# Side-chain replacements in a nanobody against a gamma-glutamylcyclotransferase AIG2-like protein

The target is a gamma-glutamylcyclotransferase AIG2-like domain-containing protein from Gammaproteobacteria.

Target sequence: MAGLEGGQILYYAYGSNLHPERLGARIPSSRLLGTAELSGYQLLFHKRGADQSAKCNALFTGDDKHLLLGALFAMDAAEKPILDEIEGAGYVVSEVMVKHQGDEHLAFMYVAEPDYIDESLKPYQWYKEFVYHGARFLAFPERYIGDLIDVAAVDDADSERHARNERVLARMR

Starting nanobody (VHH), numbered sequentially along the chain: EVQLVESGGGLVQAGGSLRLSCVASGITFELDFSAWYRQPPGNERDWVATILDDLDIYADSVKGRFTVSRDNAKNTLYLQMNSLEPEDTATYYCWDHQEEIWGQGTLVTVSS

Modelled complex:
């Protein structure tokens, strides 16, 4: 497996961790290997976060017309507990075969538990912007990015949380 | 401008204890997500411990011996290191997720 050193694992990010600046802030050992795709999954903003906003989920649909785009990262296995805590309640780890540069790779990703799916919630604007800027950085197709732009979002009334996330976003613009 | 400054390193015999401090200056927010890393001589930087809100998370090699804590009134992150072993010899760094900065490090040497 090209580029993978001993003690490293493969993480497939499809949401707010798409941009290497975002993930690197959370997991300093992370290294972007490139883009990867996962057939039969759909990106939805419907996982209920602890802040009562919508977060990304990779919904398995089994429909060959659905294609999830993401980033494949190598990271130190010892740091996975940090990422698990960041993702928090309502996500479980799923191992998937993602396609990167024509080859399949076994990677882990986070998927929403059924009890944490809430279609009534909207993402905060800053959360949506993490996904958008990651997709732009990775040069996802314009149609995929257009669908992201169309996702309805709300302003975060918590000014401290807003400021924290805006500081990170500034590094991505 | 934000800075992290570690202190408390030094020479200690195996079985001993040290308490490291990491003082953050220039911040306008609470330290909610901060960590300790260490770099043994000639090796890569390894994760030691993380505080994420009210949760403490530890690398397996230090679990039960090290305790991370913080004092937000003093903008300080602490690492209490007990039952030190020669393999704990390293330069210890603090890391803050929100500012994405490293401290300059403090050297811990554990002699046999």
């Amino acid at each position: 497996m090209a580029g993978l050193e001993g003690g490293q694992i493969l993480y497939y990010a499809y949401g707010s961790n798409l941009h290497p600046e975002r993930l690197g802030a959370r997991i300093p050992s992370s290294r972007l290997l490139g883009t990867a795709e996962l057939s039969g999954y759909q990106l939805l903003f419907h996982k209920r976060g602890a802040d009562q906003s919508a977060k990304c989920n990779a919904l398995f649909t089994g429909d060959d017309k659905h294609l999830l785009l993401g980033a494949l990262f190598a990271m130190d296995a010892a740091e996975k507990p940090i990422l698990d805590e960041i993702e928090g309640a309502g996500y479980v780890v799923s191992e998937v075969m993602v396609k990167h540069q024509g080859d399949e790779h076994l990677a882990f990703m986070y998927v929403a538990e059924p009890d944490y799916i809430d279609e009534s919630l909207k993402p905060y604007q800053w959360y949506k912007e993490f996904v958008y800027h990651g997709a732009r950085f990775l040069a996802f197709p314009e149609r995929y990015i257009g669908d992201l732009i169309d996702v309805a979002a709300v302003d975060d009334a918590d000014s401290e949380r807003h400021a924290r996330n805006e500081r990170v976003l500034a590094r991505m613009r | 401008e934000v800075q992290l400054v570690e202190s408390g390193g030094g020479l200690v015999q195996a079985g001993g204890s040290l308490r490291l401090s990491c003082v953050a200056s220039g911040i306008t927010f609470e330290l909610d997500f901060s960590a300790w890393y260490r770099q043994p001589p000639g090796n890569e930087r390894d994760w030691v411990a993380t505080i994420l809100d009210d949760l403490d998370i530890y690398a397996d090699s230090v679990k039960g011996r090290f305790t991370v804590s913080r004092d937000n009134a003093k903008n300080t992150l602490y690492l209490q290191m007990n039952s030190l072993e020669p393999e704990d010899t390293a330069t210890y760094y603090c890391w803050d997720h929100q500012e994405e900065i490293w401290g300059q490090g403090t050297l811990v040497t554990v002699s046999s």

All structures and effects on binding are computational predictions that remain untested by experiment.

## L52N

The predicted effect of L52N on affinity is detrimental. This replacement exchanges a hydrophobic CDR2 side chain for a polar amide of similar size. Neither the variant nor the starting nanobody can be placed reliably on the target, so contacts cannot explain the difference. The starting nanobody remains the parent sequence, meaning the best design so far.

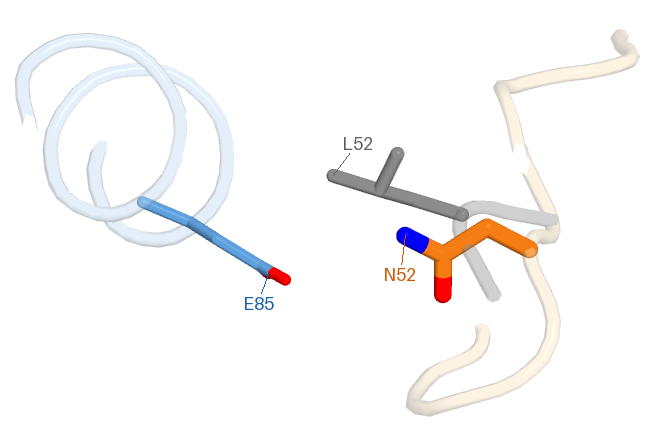
L52N near target Glu85, with the parent superposed on the new pose, the old side chain in gray, the new one in orange and target residues in blue. Throughout, dashed lines are the polar contacts of just the one model drawn; some don't hold up in repeat predictions, and the text doesn't count them.

## D32H

D32H, within CDR1 of the binder, is predicted to have a roughly neutral influence on binding. An imidazole ring takes the place of a carboxylate, and the binding mode stays unresolved. Removing this negative charge appears insufficient to help, and Asp32 is retained.

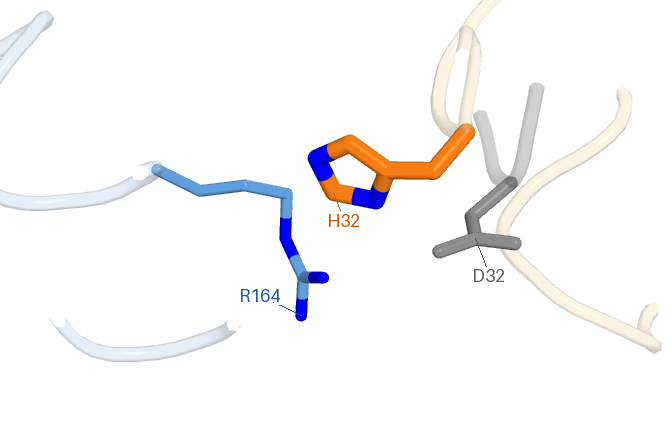
D32H beside target Arg164.

## F33L+L52F

In the F33L+L52F variant, predicted recognition of the target is poorer than in the parent sequence. The pair removes an aromatic ring from CDR1 and adds one to CDR2, keeping both sites hydrophobic. The replacements cannot be assessed separately, and the model offers no dependable contacts. Neither is kept.

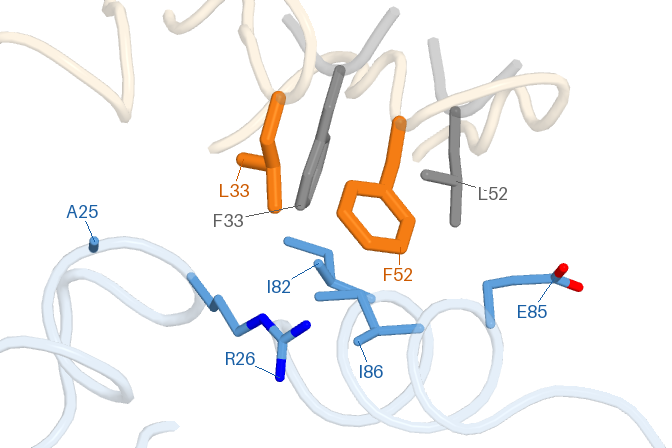
F33L+L52F with target Ala25, Arg26, Ile82, Glu85 and Ile86.

## L52G

Following L52G, the target is expected to be bound worse than by the parent sequence. Glycine removes the side chain and gives the CDR2 backbone more freedom. Either change could unsettle the loop, although the uncertain docking leaves this a conjecture. Leu52 stays.

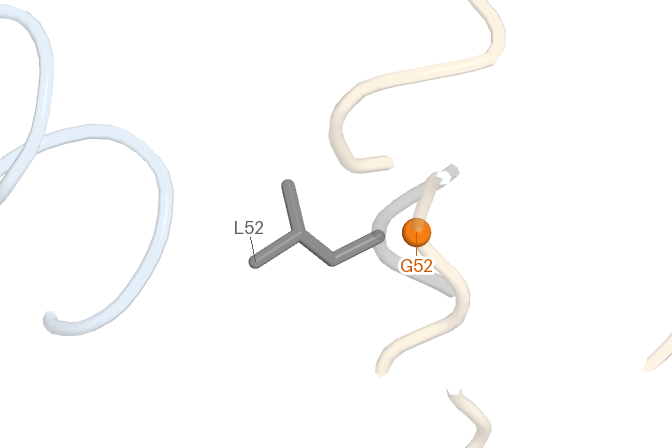
L52G, with the parent superposed on the new pose and no target residue close enough to draw.

## I57N

If I57N is made, modeled binding is likely to be poorer. A branched hydrocarbon in CDR2 becomes an amide, which is costly to bury without hydrogen-bond partners. The position may favor a hydrophobic residue, but there is no settled interface against which to check this. The replacement is discarded.

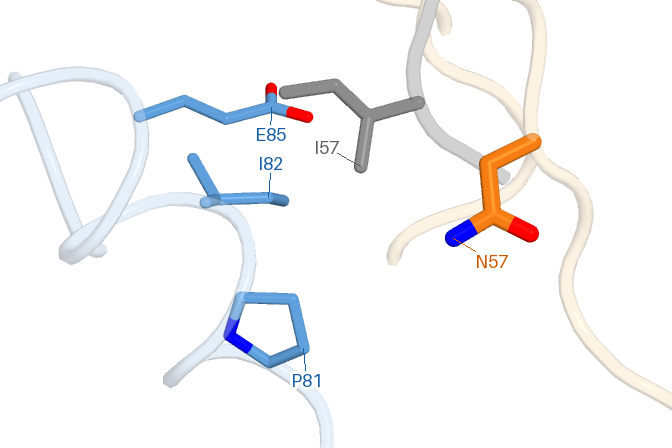
I57N with target Pro81, Ile82 and Glu85.

## F33I+L52W

With F33I+L52W, the binder appears in the model to bind the target less tightly. CDR1 trades a flat ring for a β-branched side chain, while CDR2 receives a bulky indole. The orientation on the target remains doubtful, and either replacement could be responsible. The parent sequence is unchanged.

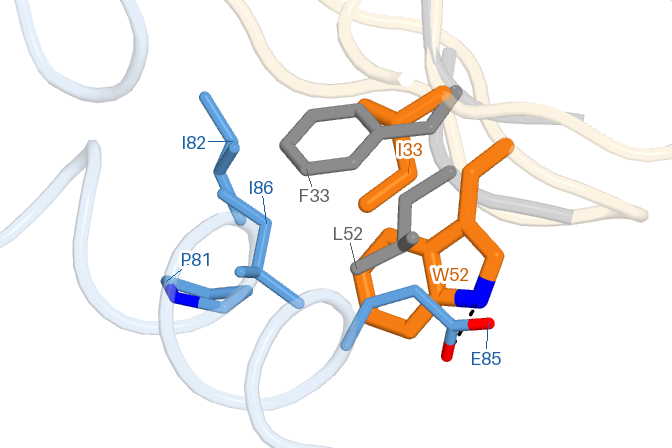
F33I+L52W with target Pro81, Ile82, Glu85 and Ile86, the parent being superposed on the new pose.

## F29H+E99S

The computed effect of F29H+E99S on affinity is detrimental. The design makes a CDR1 ring more polar and shortens an acidic CDR3 residue to a neutral alcohol. No reliable contacts are available to apportion the loss, and both replacements are dropped.

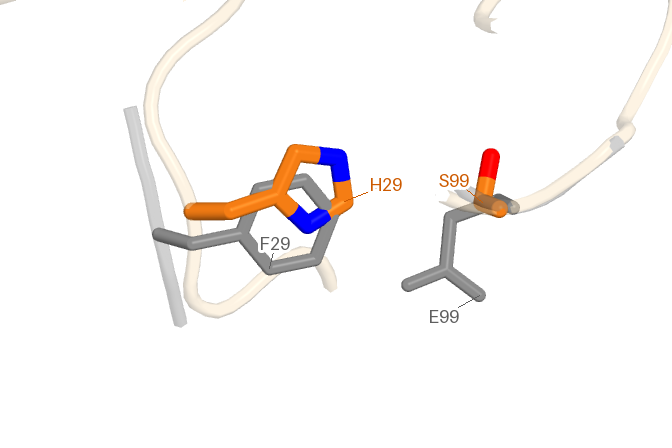
F29H+E99S, with the parent superposed on the new pose and no target residue within drawing range.

## T50N

T50N, at the beginning of CDR2, is predicted to disfavor binding. Both residues are polar, but asparagine lacks the methyl group and β-branching that suit threonine to a β-strand. With the complex poorly defined, a local structural cost is only a possibility. Thr50 is retained.

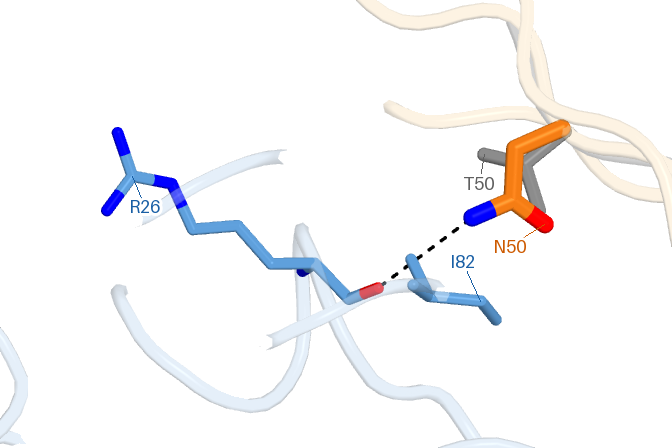
T50N with target Arg26 and Ile82, the parent being superposed on the new pose.

## T28Q

In the T28Q variant, modeled recognition of the target falls below that of the parent sequence. Glutamine puts a longer, more flexible polar side chain in CDR1. No trustworthy binding geometry emerges to account for the result, and Thr28 stays.

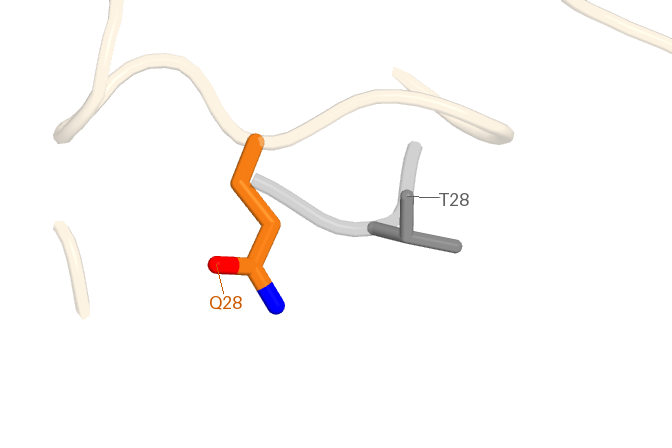
T28Q, with the parent superposed on the new pose and no target residue near enough to show.

## F33L+L52Y

Following F33L+L52Y, the target is predicted to be bound worse than by the parent sequence. The design differs from F33L+L52F by one hydroxyl group in CDR2 and likewise lacks a defined interface. Because each replacement of binder Phe33 accompanies one at Leu52, the importance of the Phe33 ring cannot be isolated. The pair is not adopted.

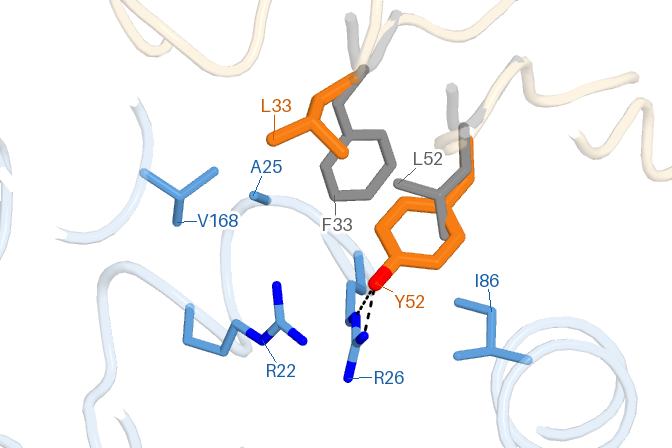
F33L+L52Y with target Arg22, Ala25, Arg26, Ile86 and Val168, the parent being superposed on the new pose.

## F29N

If F29N is made, predicted binding is comparable to that of the parent sequence. A small amide replaces a CDR1 phenyl ring with little apparent consequence. Since neither sequence docks convincingly, this says little about the ring's role in a formed interface. Phe29 is kept.

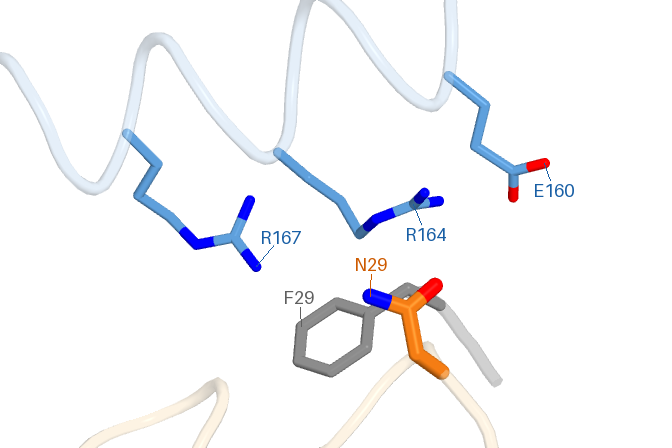
F29N with target Glu160, Arg164 and Arg167.

## L52Q

With L52Q, the binder is expected to bind the target less tightly. Glutamine reaches farther than asparagine but again makes this CDR2 site polar, and the placement remains ambiguous. Together with L52N and L52G, the result suggests that leucine's hydrophobic bulk is useful here. Leu52 is retained.

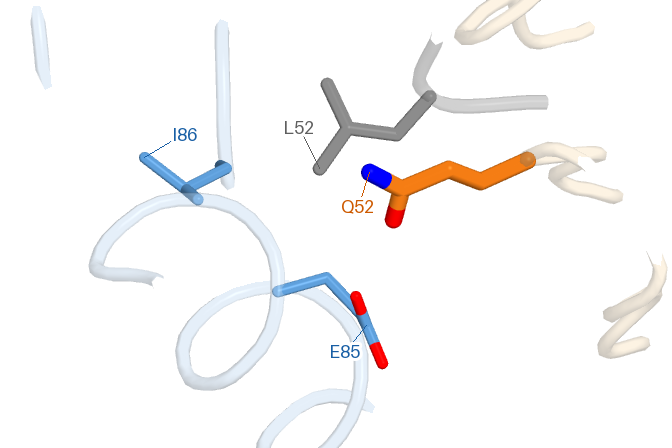
L52Q with target Glu85 and Ile86.

## L52R+L55I

The predicted effect of L52R+L55I on affinity is detrimental. CDR2 gains a positive charge at one site and β-branching at another, with no credible interface to interpret. The loss is consistent with the other designs lacking Leu52, but this pair cannot separate the two contributions. The parent sequence stands.

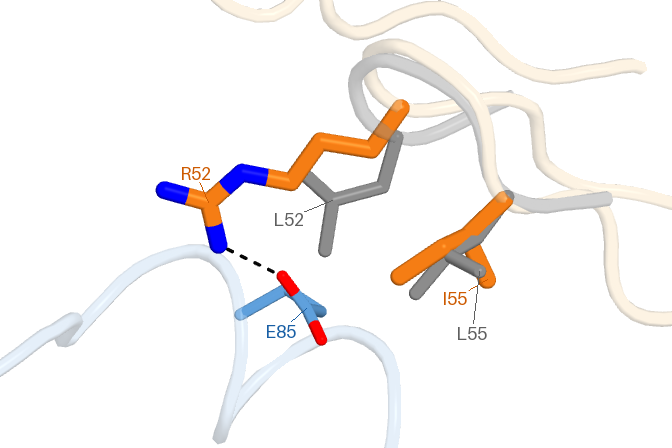
L52R+L55I near target Glu85, with the parent superposed on the new pose.

## D32P+H97R

D32P+H97R, within the binding loops, disfavors binding in the model. Proline constrains the CDR1 backbone and removes an amide hydrogen, while arginine adds a long cationic side chain to CDR3. The arrangement of the complex is too uncertain to implicate either, and neither is carried forward.

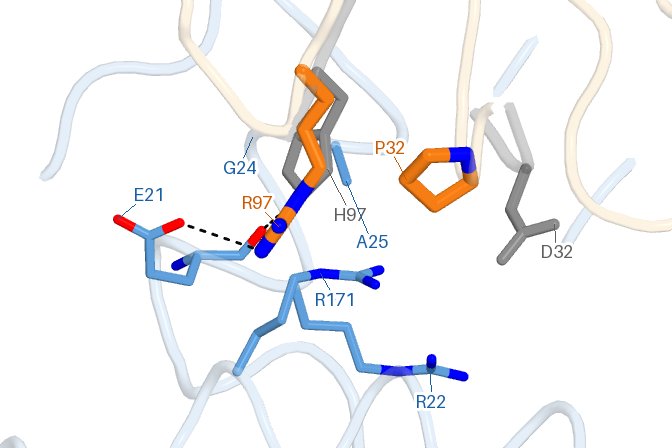
D32P+H97R with target Glu21, Arg22, Gly24, Ala25 and Arg171, the parent being superposed on the new pose.

## D32Y

In the D32Y variant, predicted recognition of the target is improved over the parent sequence. Whereas the parent has no reliable placement, the variant has a defined one, with Tyr32 of CDR1 resting against target Arg164. A phenol ring can lie along an arginine side chain and engage its guanidinium group through a cation–π interaction.

Histidine also removes the negative charge here without an expected gain, so the benefit plausibly comes from tyrosine's larger aromatic surface. The D32Y variant becomes the parent sequence.

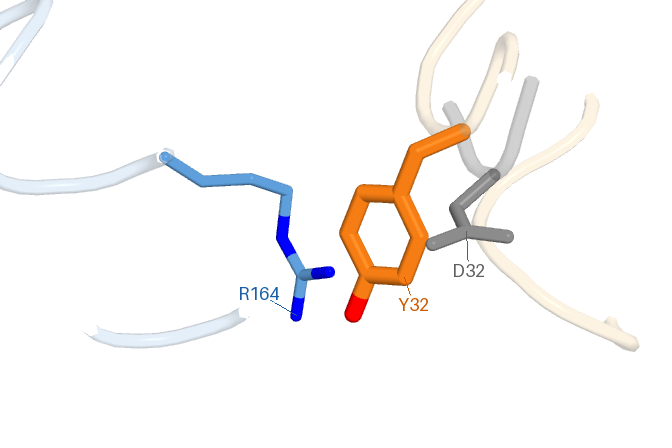
D32Y beside target Arg164.

## I57L+E100W

Following I57L+E100W, the target is predicted to be bound far better than by the parent sequence. In CDR2, Ile57 contacts target Glu85, and Leu57 keeps this contact while also reaching target Ile82. Moving the branch point outward may let the side chain cover more of this helix.

In CDR3, Glu100 lies against target Ala25 and Arg171 and forms a salt bridge with the latter, but it also sits near the like charge of target Glu21. Trp100 gives up the salt bridge, removes the repulsion and contacts all three residues. A broad, neutral indole plausibly suits a patch where opposite charges flank a small hydrophobic residue.

Elsewhere, binder Asp53 gains a salt bridge with target Arg164. Binder His97 loses its hydrogen bond to the backbone of target Ala25 and its contact with target Pro28. The large predicted gain belongs to the pair, since neither replacement is examined alone. Both join D32Y in the parent sequence.

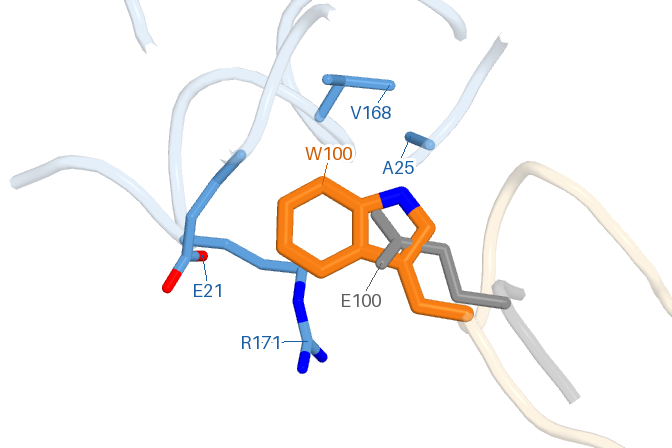
E100W with target Glu21, Ala25, Val168 and Arg171.

## L55I

If L55I is made, modeled binding is likely to be better. Leu55 and Ile55 of CDR2 both lie against target Glu85, so the contacts do not explain the gain. The β-branched isomer may fit more closely or restrict the loop. Its earlier appearance in L52R+L55I is compatible with this result, as that design also loses Leu52 and has a different parent. L55I is carried forward.

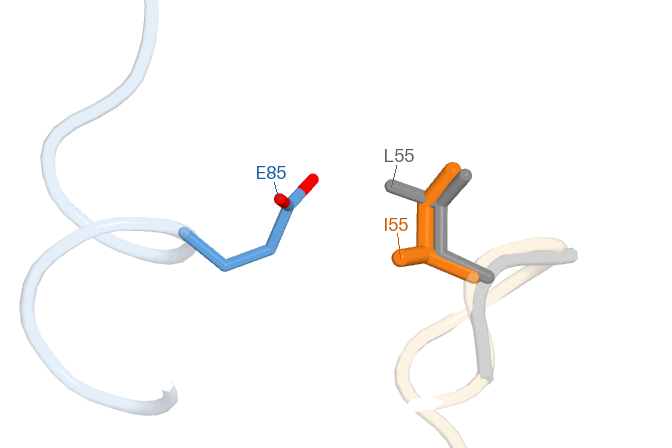
L55I beside target Glu85.

## Final sequence

The best design overall combines D32Y, L55I, I57L and E100W. It is predicted to bind far better than the starting nanobody, and its interface is modeled with confidence.

Final nanobody: EVQLVESGGGLVQAGGSLRLSCVASGITFELYFSAWYRQPPGNERDWVATILDDIDLYADSVKGRFTVSRDNAKNTLYLQMNSLEPEDTATYYCWDHQEWIWGQGTLVTVSS

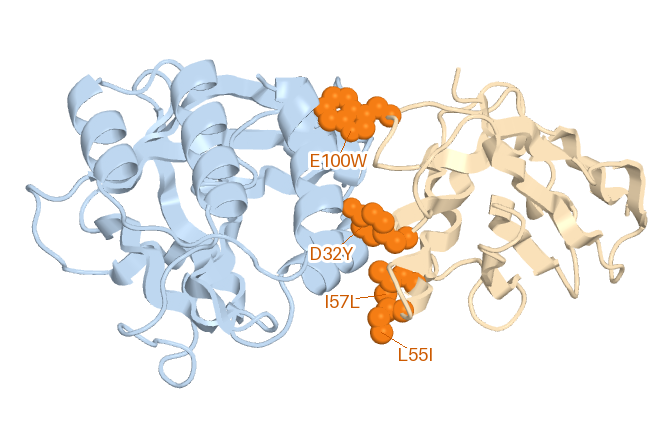
The whole final complex, with the target in pale blue, the binder in pale orange and side chains that differ from the start as orange spheres.

## What the predictions favor at this target

The predictions favor aromatic and aliphatic side chains spread over a largely helical, charge-rich surface. Binder Tyr32 and Phe29 meet target Arg164 and Arg167, respectively, and binder Trp100 covers target Glu21, Ala25 and Arg171. Around target Ile82 and Glu85, branched hydrophobic residues are preferred at binder positions 55 and 57. Binder Phe33 contacts target Arg26, Ile82 and Ile86, while binder His97 contacts target Ala25.

The binder framework also contributes, although these positions are never varied. Trp47 lies against target Ala78, Glu79 and Ile82, and binder Tyr37 and Trp102 join Trp95 of CDR3 around target Pro28. Polar anchors link binder Tyr37 to target Glu79, binder Trp95 to the backbone of target Ala25, binder Gln98 to target Arg167, and binder Asp53 to target Arg164.

The predictions argue against asparagine at binder positions 50 and 57, glutamine at 28, and the tested replacements of Leu52, which may support CDR2 without directly contacting the target. These inferences are tentative because they come from designs with unresolved binding modes. Acidic side chains facing target carboxylates also seem best avoided. Binder Glu30 and Glu44 remain close to target Glu160 and Glu5, respectively, and the effect of replacing them is untested.